# Reading an antibody interface with a ThiS family protein

An arginine on a helix of the target, a ThiS family protein from Halobellus limi, sits surrounded by side chains of the antibody Fv studied here. All structures and binding effects described are computed estimates that only experiments could confirm.

Target: MDVTVYGPLRSATGGKRVSVDFEGGTVRDAVDAVVAAYPRAEGHLFGDDGRLASSVRLAVDGTAAEPDDPCPADASLSIHPAMRGG

Starting antibody: VH: EVQLQESGPGLAKPSQTLSLTCSVTGSSVTKILVNWIRKFPGNKLEYMGYISGRGYTDYNPSLKSQISITRDTSKNHYYLQLNSVTTEDTATYYCARDKKQVDVLDVWGTGTTVTVSS VL: DIVLTQSPASLPVSLGQRATISCRASKSDDDEGVDPLHWYQQKPGQPPKPLIYLVSNLASGVPARFSGSGSGTDFTLNIHPVEEEDAATYYCQHLWAQPITFGGGTKLEIK

Modelled complex:
């Protein structure tokens, strides 16, 4: 799975475009696969309750996506991280 | 308030395994990402590695064959193990938390000094 | 590995003057976003504490006489006016490649 990351999230991945092993599932499963490969990404994407922050924006193959949407194993995932509050 | 505190043997001999503990209060080891950093004599800092809230680890490649970072969620402790130490591993060892979204090390323990000597 | 070179290694300064500390990276972040470069202050007998994050943002409780700037490979920490309590060692840190590395430190001394 090809992943494009934006903003400060790039410090967690060490680059804008990365490749992550993913067997398919939901968009949430794809995000969890990114965190497994790049654990520093967790603090940019998830709140203390373990939920994906509502300000995170996701796209699959160029189309805006929600966490429960399907994500094929060979998809291209784009992630815009939570904006820093206050 | 999150607080971190290291503890260790103070003294180790060459070829031994060094084992350090980082205790956590004010949060759970499952909710924070903790890094290990050491400061050598001469004031140089070396980043050693981390363990995430989900339990994933990553290590400085220079230490990869010697280092293990683990945790005990019931005791709320982190552990650092460094195998086959030499006198060059003499340092003050710190555990430090990443601040979410920015990854600055915002909370540090007070450090534990380990001297490796015959 | 990315090497962060701090200069000067030792910086004597008079109270009320400006202190300028340089951090130069051997390779830039090839990203047009915010550079993940941080500064830490360490006083004798204490752990490091965060001073500035993401180049120019003051950490909590840090007085406005501290400021950070820079981009690419060249970053600067400024202290103006210098106070007695600022005597410490200062470190920069990058996070745009693995392994994460620190600068060699700059010891600020009050004349």
């Amino acid at each position: 799975m090809d992943v494009t990351v934006y903003g400060p999230l790039r410090s967690a991945t060490g680059g804008k475009r990365v490749s992550v092993d993913f067997e398919g599932g939901t968009v949430r499963d794809a995000v969890d696969a990114v965190v497994a490969a790049y654990p520093r990404a967790e603090g940019h994407l998830f709140g203390d309750d373990g939920r994906l922050a509502s300000s995170v924006r996701l796209a699959v193959d160029g189309t805006a996506a929600e966490p429960d949407d399907p994500c094929p194993a060979d998809a291209s995932l784009s992630i815009h991280p939570a904006m820093r509050g206050g | 308030e999150v607080q971190l505190q290291e503890s260790g043997p103070g003294l180790a001999k060459p070829s031994q395994t060094l084992s350090l503990t980082c205790s956590v209060t004010g949060s759970s080891v499952t909710k924070i990402l903790v890094n290990w950093i050491r400061k050598f004599p001469g004031n140089k800092l070396e980043y050693m590695g981390y363990i995430s809230g989900r339990g994933y680890t990553d290590y400085n490649p220079s230490l990869k064959s010697q280092i293990s970072i683990t945790r005990d969620t019931s005791k709320n402790h982190y552990y650092l193990q460094l195998n086959s130490v030499t006198t060059e591993d003499t340092a003050t060892y710190y555990c430090a938390r990443d601040k979410k979204q920015v990854d600055v090390l915002d909370v540090w323990g007070t450090g534990t000094t380990v001297t490796v000597s015959s | 590995d990315i090497v962060l070179t701090q200069s000067p290694a030792s910086l004597p300064v008079s109270l009320g003057q400006r202190a300028t500390i340089s951090c130069r990276a051997s390779k830039s972040d090839d990203d047009e976003g915010v550079d993940p470069l941080h500064w830490y202050q360490q006083k004798p007998g204490q752990p490091p504490k965060p001073l500035i994050y993401l180049v120019s943002n003051l950490a909590s409780g840090v007085p406005a006489r501290f400021s950070g700037s820079g981009s690419g490979t060249d970053f600067t920490l400024n202290i103006h006016p210098v106070e007695e309590e600022d005597a410490a060692t200062y470190y920069c840190q990058h996070l745009w490649a693995q392994p994460i590395t620190f600068g060699g430190g700059t010891k600020l001394e009050i004349k």

Numbering runs sequentially along each chain. That arginine, target Arg40, initially forms a salt bridge with heavy-chain Asp98, hydrogen-bonds to heavy-chain Asn35 and Tyr47, and rests against heavy-chain Leu33 and Tyr50. Each design is built from, and compared with, the best so far, called the incumbent.

## 1. Heavy-chain Q101L

True or false: heavy-chain Q101L would cost the antibody some of its predicted binding.

Prediction: False; it gains binding. In CDR-H3, glutamine's backbone hydrogen bond with target His44 gives way to leucine packing against target His44 and Arg84. Light-chain Asp30 also gains a salt bridge to target Arg10, and either change may help. This design becomes the incumbent.

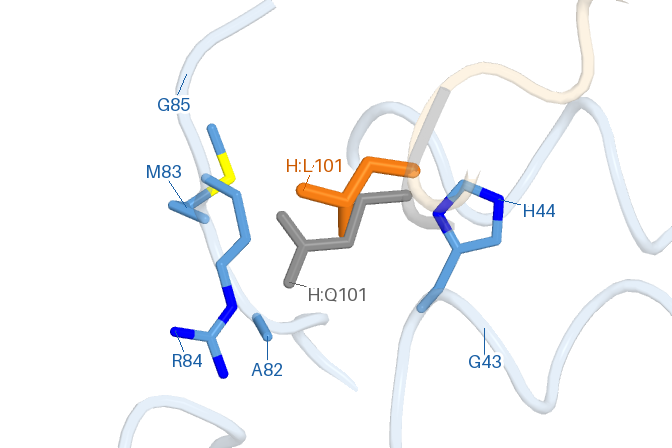
Heavy-chain Q101L, with the old side chain gray, the new one orange, and target residues including His44 and Arg84 blue. Throughout, dashed lines are the polar contacts of just the one model drawn; the description keeps to bonds found in a majority of the models.

## 2. Light-chain E32D

Is light-chain E32D likely to strengthen binding?

Prediction: No, it probably weakens it. This CDR-L1 residue trades a backbone hydrogen bond with target Arg10 for salt bridges to target Arg10 and Lys16. However, light-chain Leu95 and Trp96 lose their packing against target Arg40 and Gly14, respectively, which may outweigh the new charge pairs.

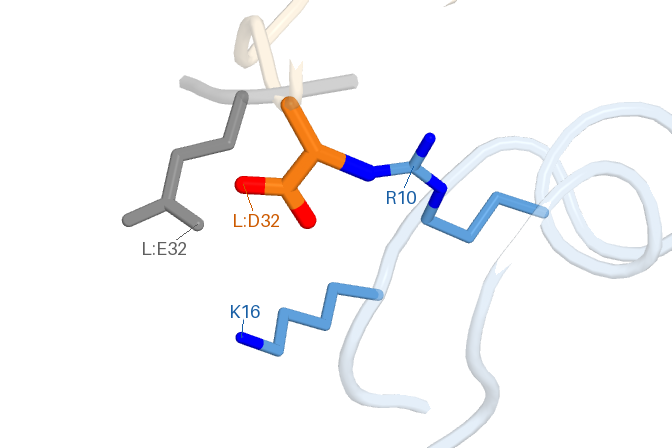
Light-chain E32D beside target Arg10 and Lys16.

## 3. Light-chain P36E

Does light-chain P36E retain, exceed or fall short of the incumbent's modelled binding?

Prediction: It falls far short. The CDR-L1 proline lies against target Ser11, whereas the glutamate design cannot be placed reliably on the target. A longer, charged side chain may fit poorly here.

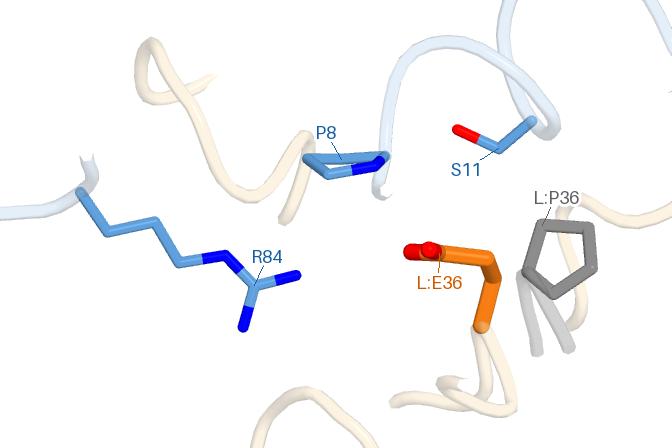
Light-chain P36E with target Pro8, Ser11 and Arg84.

## 4. Heavy-chain L101T and light-chain L95E

If heavy-chain L101T and light-chain L95E were made, would you expect a stronger or weaker binder?

Prediction: Much weaker. The heavy-chain leucine contacts target His44 and Arg84, and the light-chain one, in CDR-L3, contacts target Arg40. With both made polar, no dependable binding arrangement emerges. Lost nonpolar packing is a plausible cause, but neither swap can be blamed alone.

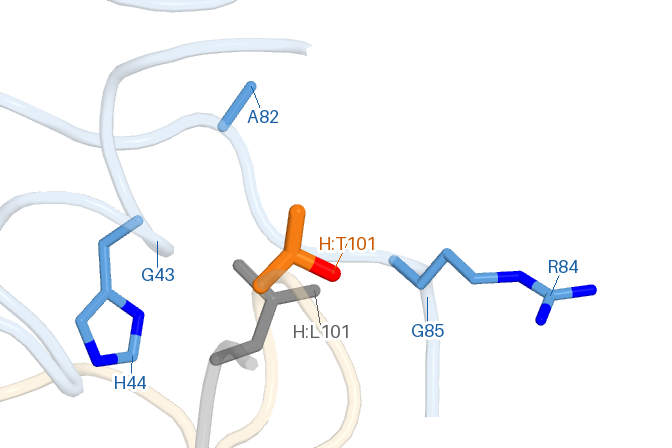
Heavy-chain L101T near target His44 and Arg84.

## 5. Light-chain G33F

What consequence do you predict from light-chain G33F for target engagement?

Prediction: Probably far weaker engagement. The CDR-L1 glycine only grazes target Arg10, and the phenylalanine design's position on the target is uncertain. The loop may need glycine's flexibility or lack room for a ring.

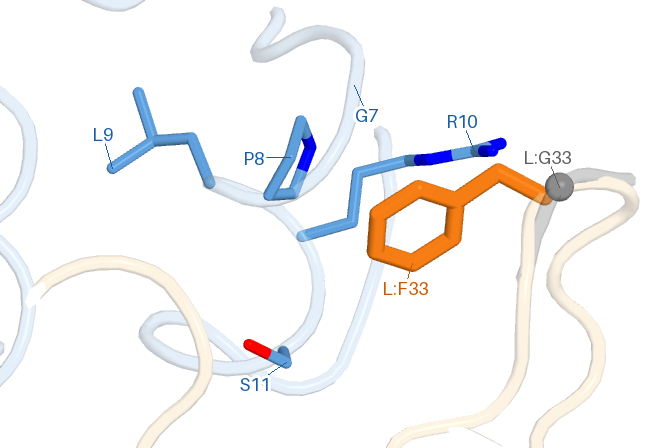
Light-chain G33F laid onto the earlier design's pose, near target Pro8, Arg10 and Ser11.

## 6. Heavy-chain K100R and L101R

Are heavy-chain K100R and L101R together favourable or unfavourable for predicted binding?

Prediction: Favourable. In CDR-H3, heavy-chain Lys100 touches target Gly43 and forms a salt bridge with target Asp48. Its replacement lies along target Gly43, Gly47 and Asp48 and hydrogen-bonds to the backbone of target Phe46.

Heavy-chain Arg101 exchanges leucine's packing for backbone hydrogen bonds with target Gly43 and His44, plus contact with target Ala82. Heavy-chain Asp103 also settles against target Arg40 and His44. This comparison cannot apportion the credit, and both swaps enter the incumbent.

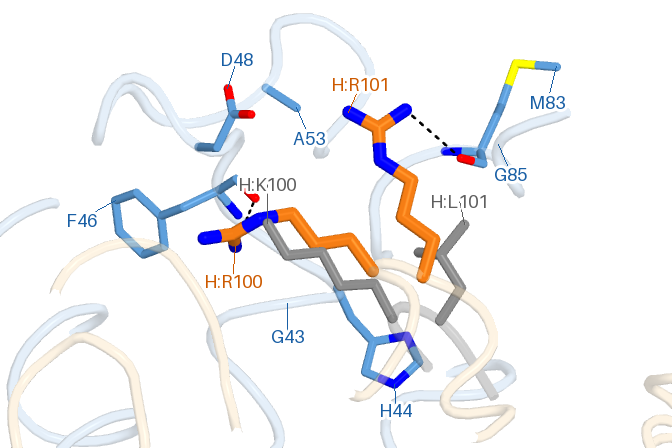
Heavy-chain K100R and L101R with target Gly43, His44, Phe46 and Asp48.

## 7. Light-chain P99L

True or false: light-chain P99L would cost the antibody some of its modelled binding.

Prediction: False; it gains a great deal. Neither residue at this CDR-L3 position touches the target consistently. Next door, however, light-chain Gln98 gains a hydrogen bond to the backbone of target Ala12, packing against target Tyr38, and a backbone hydrogen bond with target Arg40. Heavy-chain Asp103 loses its contact with that arginine. Replacing the rigid proline may let the loop seat its neighbour better. This design becomes the incumbent.

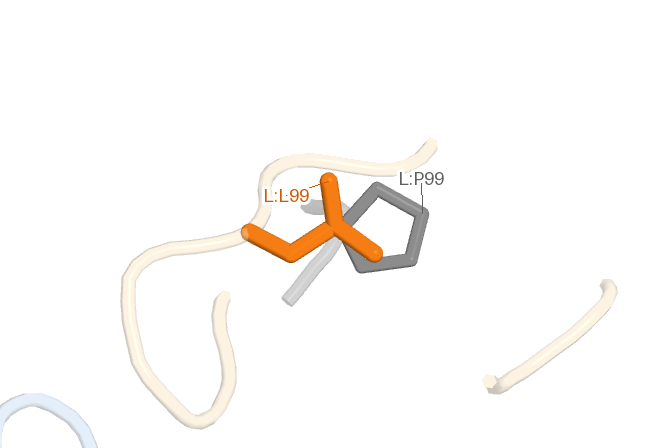
Light-chain P99L, with no target residue close enough to draw.

## 8. Heavy-chain R100K

Is heavy-chain R100K likely to strengthen binding?

Prediction: No, it probably weakens it greatly. Both side chains form a salt bridge with target Asp48 in this background, but lysine loses the packing along target Gly43, Gly47 and Asp48 and the bond to the target's Phe46 backbone. Arginine's flat guanidinium group, with its several hydrogen-bond donors, apparently supplies more than charge.

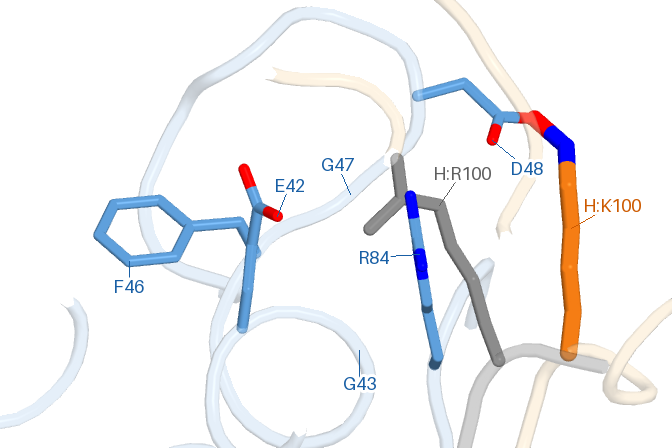
Heavy-chain R100K beside target Gly43, Phe46, Gly47 and Asp48.

## 9. Heavy-chain R100K and light-chain E32D

Does heavy-chain R100K with light-chain E32D retain, exceed or fall short of the incumbent's computed binding?

Prediction: It falls far short. In the incumbent, heavy-chain Arg100 pairs with target Asp48 and light-chain Glu32 with target Lys16. The new complex is too uncertain to assign contacts. Both swaps preserve charge, yet each has already lowered predicted binding alone.

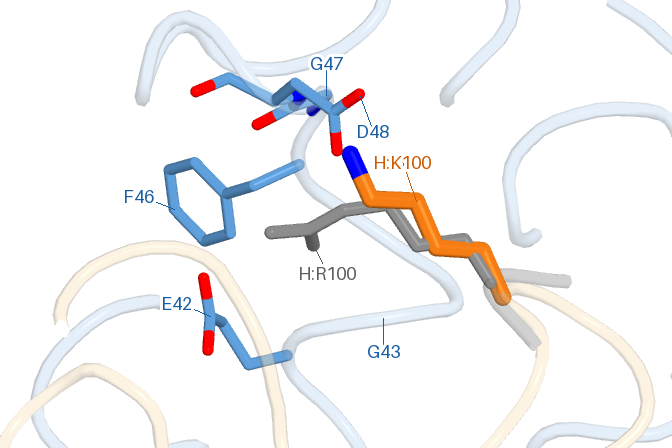
Heavy-chain R100K laid onto the earlier design's pose, near target Gly43, Phe46 and Asp48.

## 10. Heavy-chain L33Q and light-chain Q98W

With heavy-chain L33Q and light-chain Q98W, would you expect a stronger or weaker binder?

Prediction: Weaker. In CDR-H1, leucine's packing against target Arg40 gives way to a glancing contact with target Gly43. Light-chain Trp98 merely brushes target Arg40, losing glutamine's hydrogen bonds and its contact with target Tyr38. New hydrogen bonds from heavy-chain Ser52, Gly53 and Arg54 to target Glu42 apparently fail to compensate. Either swap could be responsible.

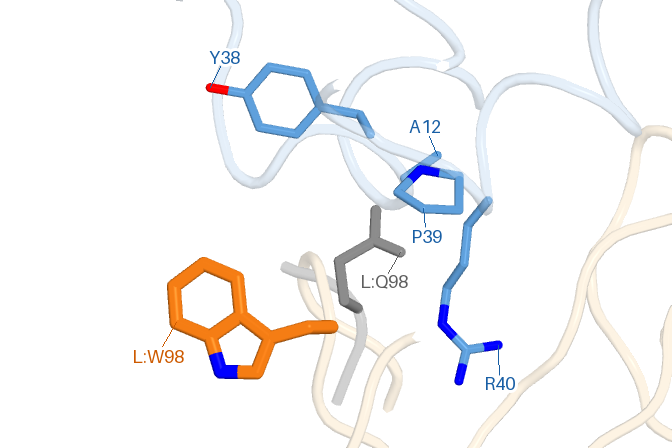
Light-chain Q98W with target Ala12, Tyr38 and Arg40.

## 11. Heavy-chain Y56F and light-chain P36A

What do you predict heavy-chain Y56F and light-chain P36A do to target engagement?

Prediction: Probably no change. In CDR-H2, phenylalanine keeps tyrosine's packing against target Ala36 and Pro39, suggesting that the hydroxyl is dispensable. Light-chain Ala36 reaches target Ser11 less fully than proline, while light-chain Trp96 trades a hydrogen bond to the target's Gly14 backbone for contact with target Gly15. The incumbent stays.

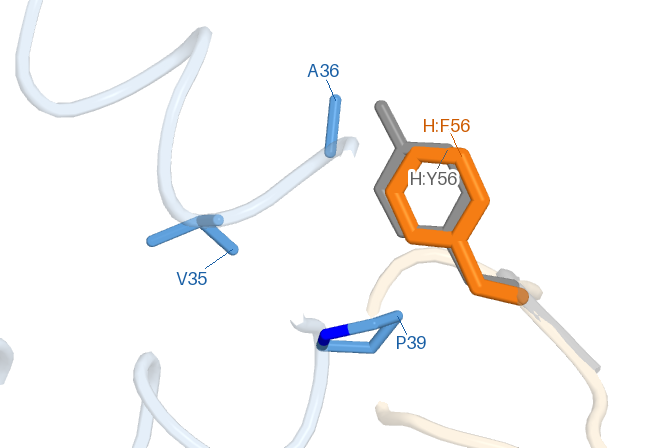
Heavy-chain Y56F beside target Val35, Ala36 and Pro39.

## 12. Heavy-chain R100N and D103L

Are heavy-chain R100N and D103L together favourable or unfavourable for modelled binding?

Prediction: Strongly unfavourable. Heavy-chain Asn100 still touches target Gly43, but has a hydrogen bond to target Asp48 in place of a salt bridge and misses target Phe46 and Gly47. Heavy-chain Leu103 rests against target Arg40 and His44 without aspartate's hydrogen bond to the histidine. Light-chain Gln98 also loses its bond to target Ala12, though other light-chain contacts appear. Losing arginine could explain much of this, but leucine's share is unknown.

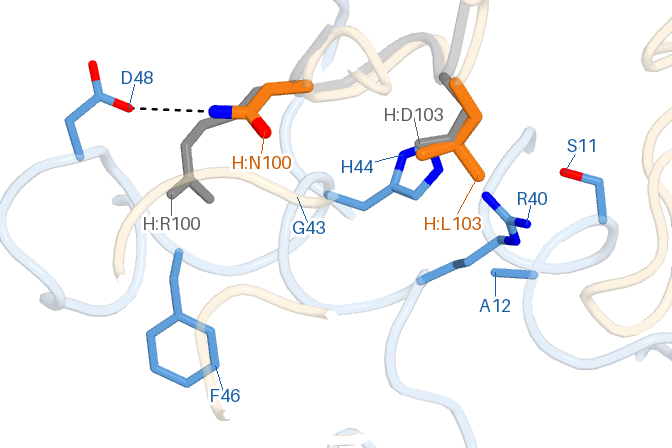
Heavy-chain R100N and D103L with target Arg40, Gly43, His44 and Asp48.

## 13. Heavy-chain V102L

True or false: heavy-chain V102L would cost the antibody some of its computed binding.

Prediction: False; binding is retained. The CDR-H3 valine skims target His44, while the longer leucine reaches target Arg84. That contact seems to add little, and the swap is not kept.

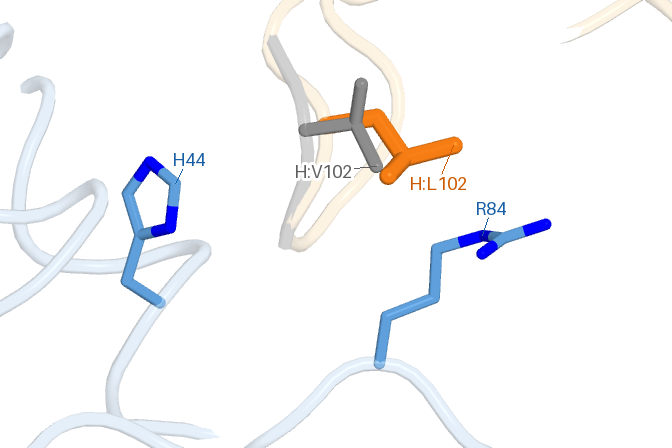
Heavy-chain V102L near target His44 and Arg84.

## 14. Heavy-chain D103Q and light-chain L95K

Are heavy-chain D103Q and light-chain L95K likely to strengthen binding?

Prediction: No, they are probably neutral. Heavy-chain Gln103 keeps aspartate's contacts with target His44 and adds a hydrogen bond to the target's Arg40 backbone. Light-chain Lys95 replaces packing against that arginine with a nearby like charge. Among other shifts, heavy-chain Leu33 moves from target Arg40 to Glu42, and light-chain Glu32 loses its salt bridge. Gains and losses may cancel, and the incumbent stays.

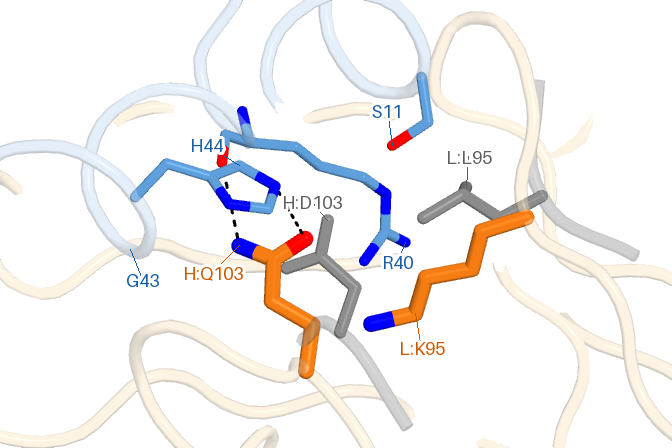
Heavy-chain D103Q and light-chain L95K with target Ser11, Arg40 and His44.

## 15. Light-chain Y53R

Does light-chain Y53R retain, exceed or fall short of the incumbent's predicted binding?

Prediction: It retains it. Neither side chain at this framework position makes lasting contact with the target, which probably explains the indifference. The swap is not kept.

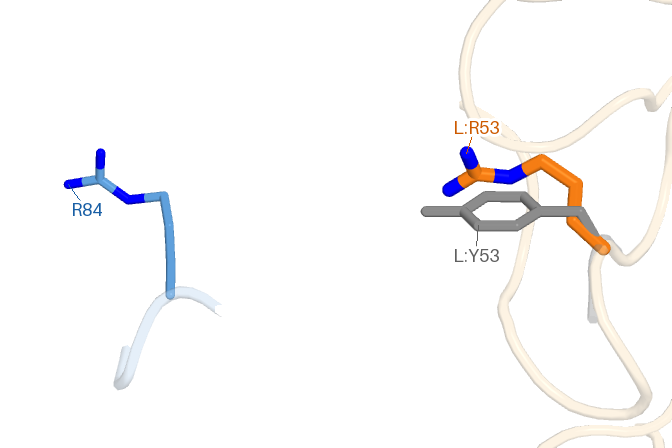
Light-chain Y53R with target Arg84.

## What this target wants

The best overall is design 7, carrying heavy-chain K100R and Q101R and light-chain P99L. It is predicted to bind far better than the start.

Final antibody: VH: EVQLQESGPGLAKPSQTLSLTCSVTGSSVTKILVNWIRKFPGNKLEYMGYISGRGYTDYNPSLKSQISITRDTSKNHYYLQLNSVTTEDTATYYCARDKRRVDVLDVWGTGTTVTVSS VL: DIVLTQSPASLPVSLGQRATISCRASKSDDDEGVDPLHWYQQKPGQPPKPLIYLVSNLASGVPARFSGSGSGTDFTLNIHPVEEEDAATYYCQHLWAQLITFGGGTKLEIK

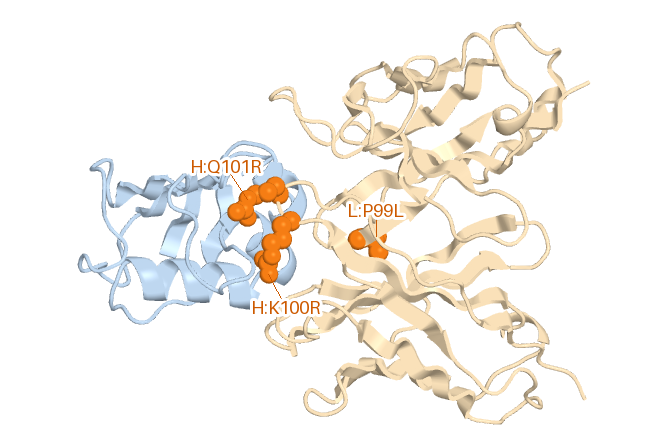
The final complex, with the target pale blue, the antibody pale orange and side chains that differ from the start as orange spheres.

The predictions favour enclosing target Arg40 with an acid at heavy-chain 98, hydrogen-bonding groups at heavy-chain 35 and 47, and nonpolar surfaces such as heavy-chain Leu33 and Tyr50 and light-chain Leu95, although none is swapped alone. An aromatic ring at heavy-chain 56 covers target Ala36 and Pro39.

The clearest preferences are arginine at heavy-chain 100, spanning target Gly43 to Asp48, and leucine over proline at light-chain 99, apparently helping light-chain Gln98 form its hydrogen bonds. Heavy-chain Arg101 and a polar residue at heavy-chain 103 engage target His44, while light-chain Asp30 and Glu32 meet target Arg10 and Lys16.

The predictions disfavour lysine at heavy-chain 100, aspartate at light-chain 32, a bulky ring at light-chain 33 and glutamate at light-chain 36. Against this target, keeping a charge or even adding a salt bridge does not ensure predicted binding when the surrounding packing is lost.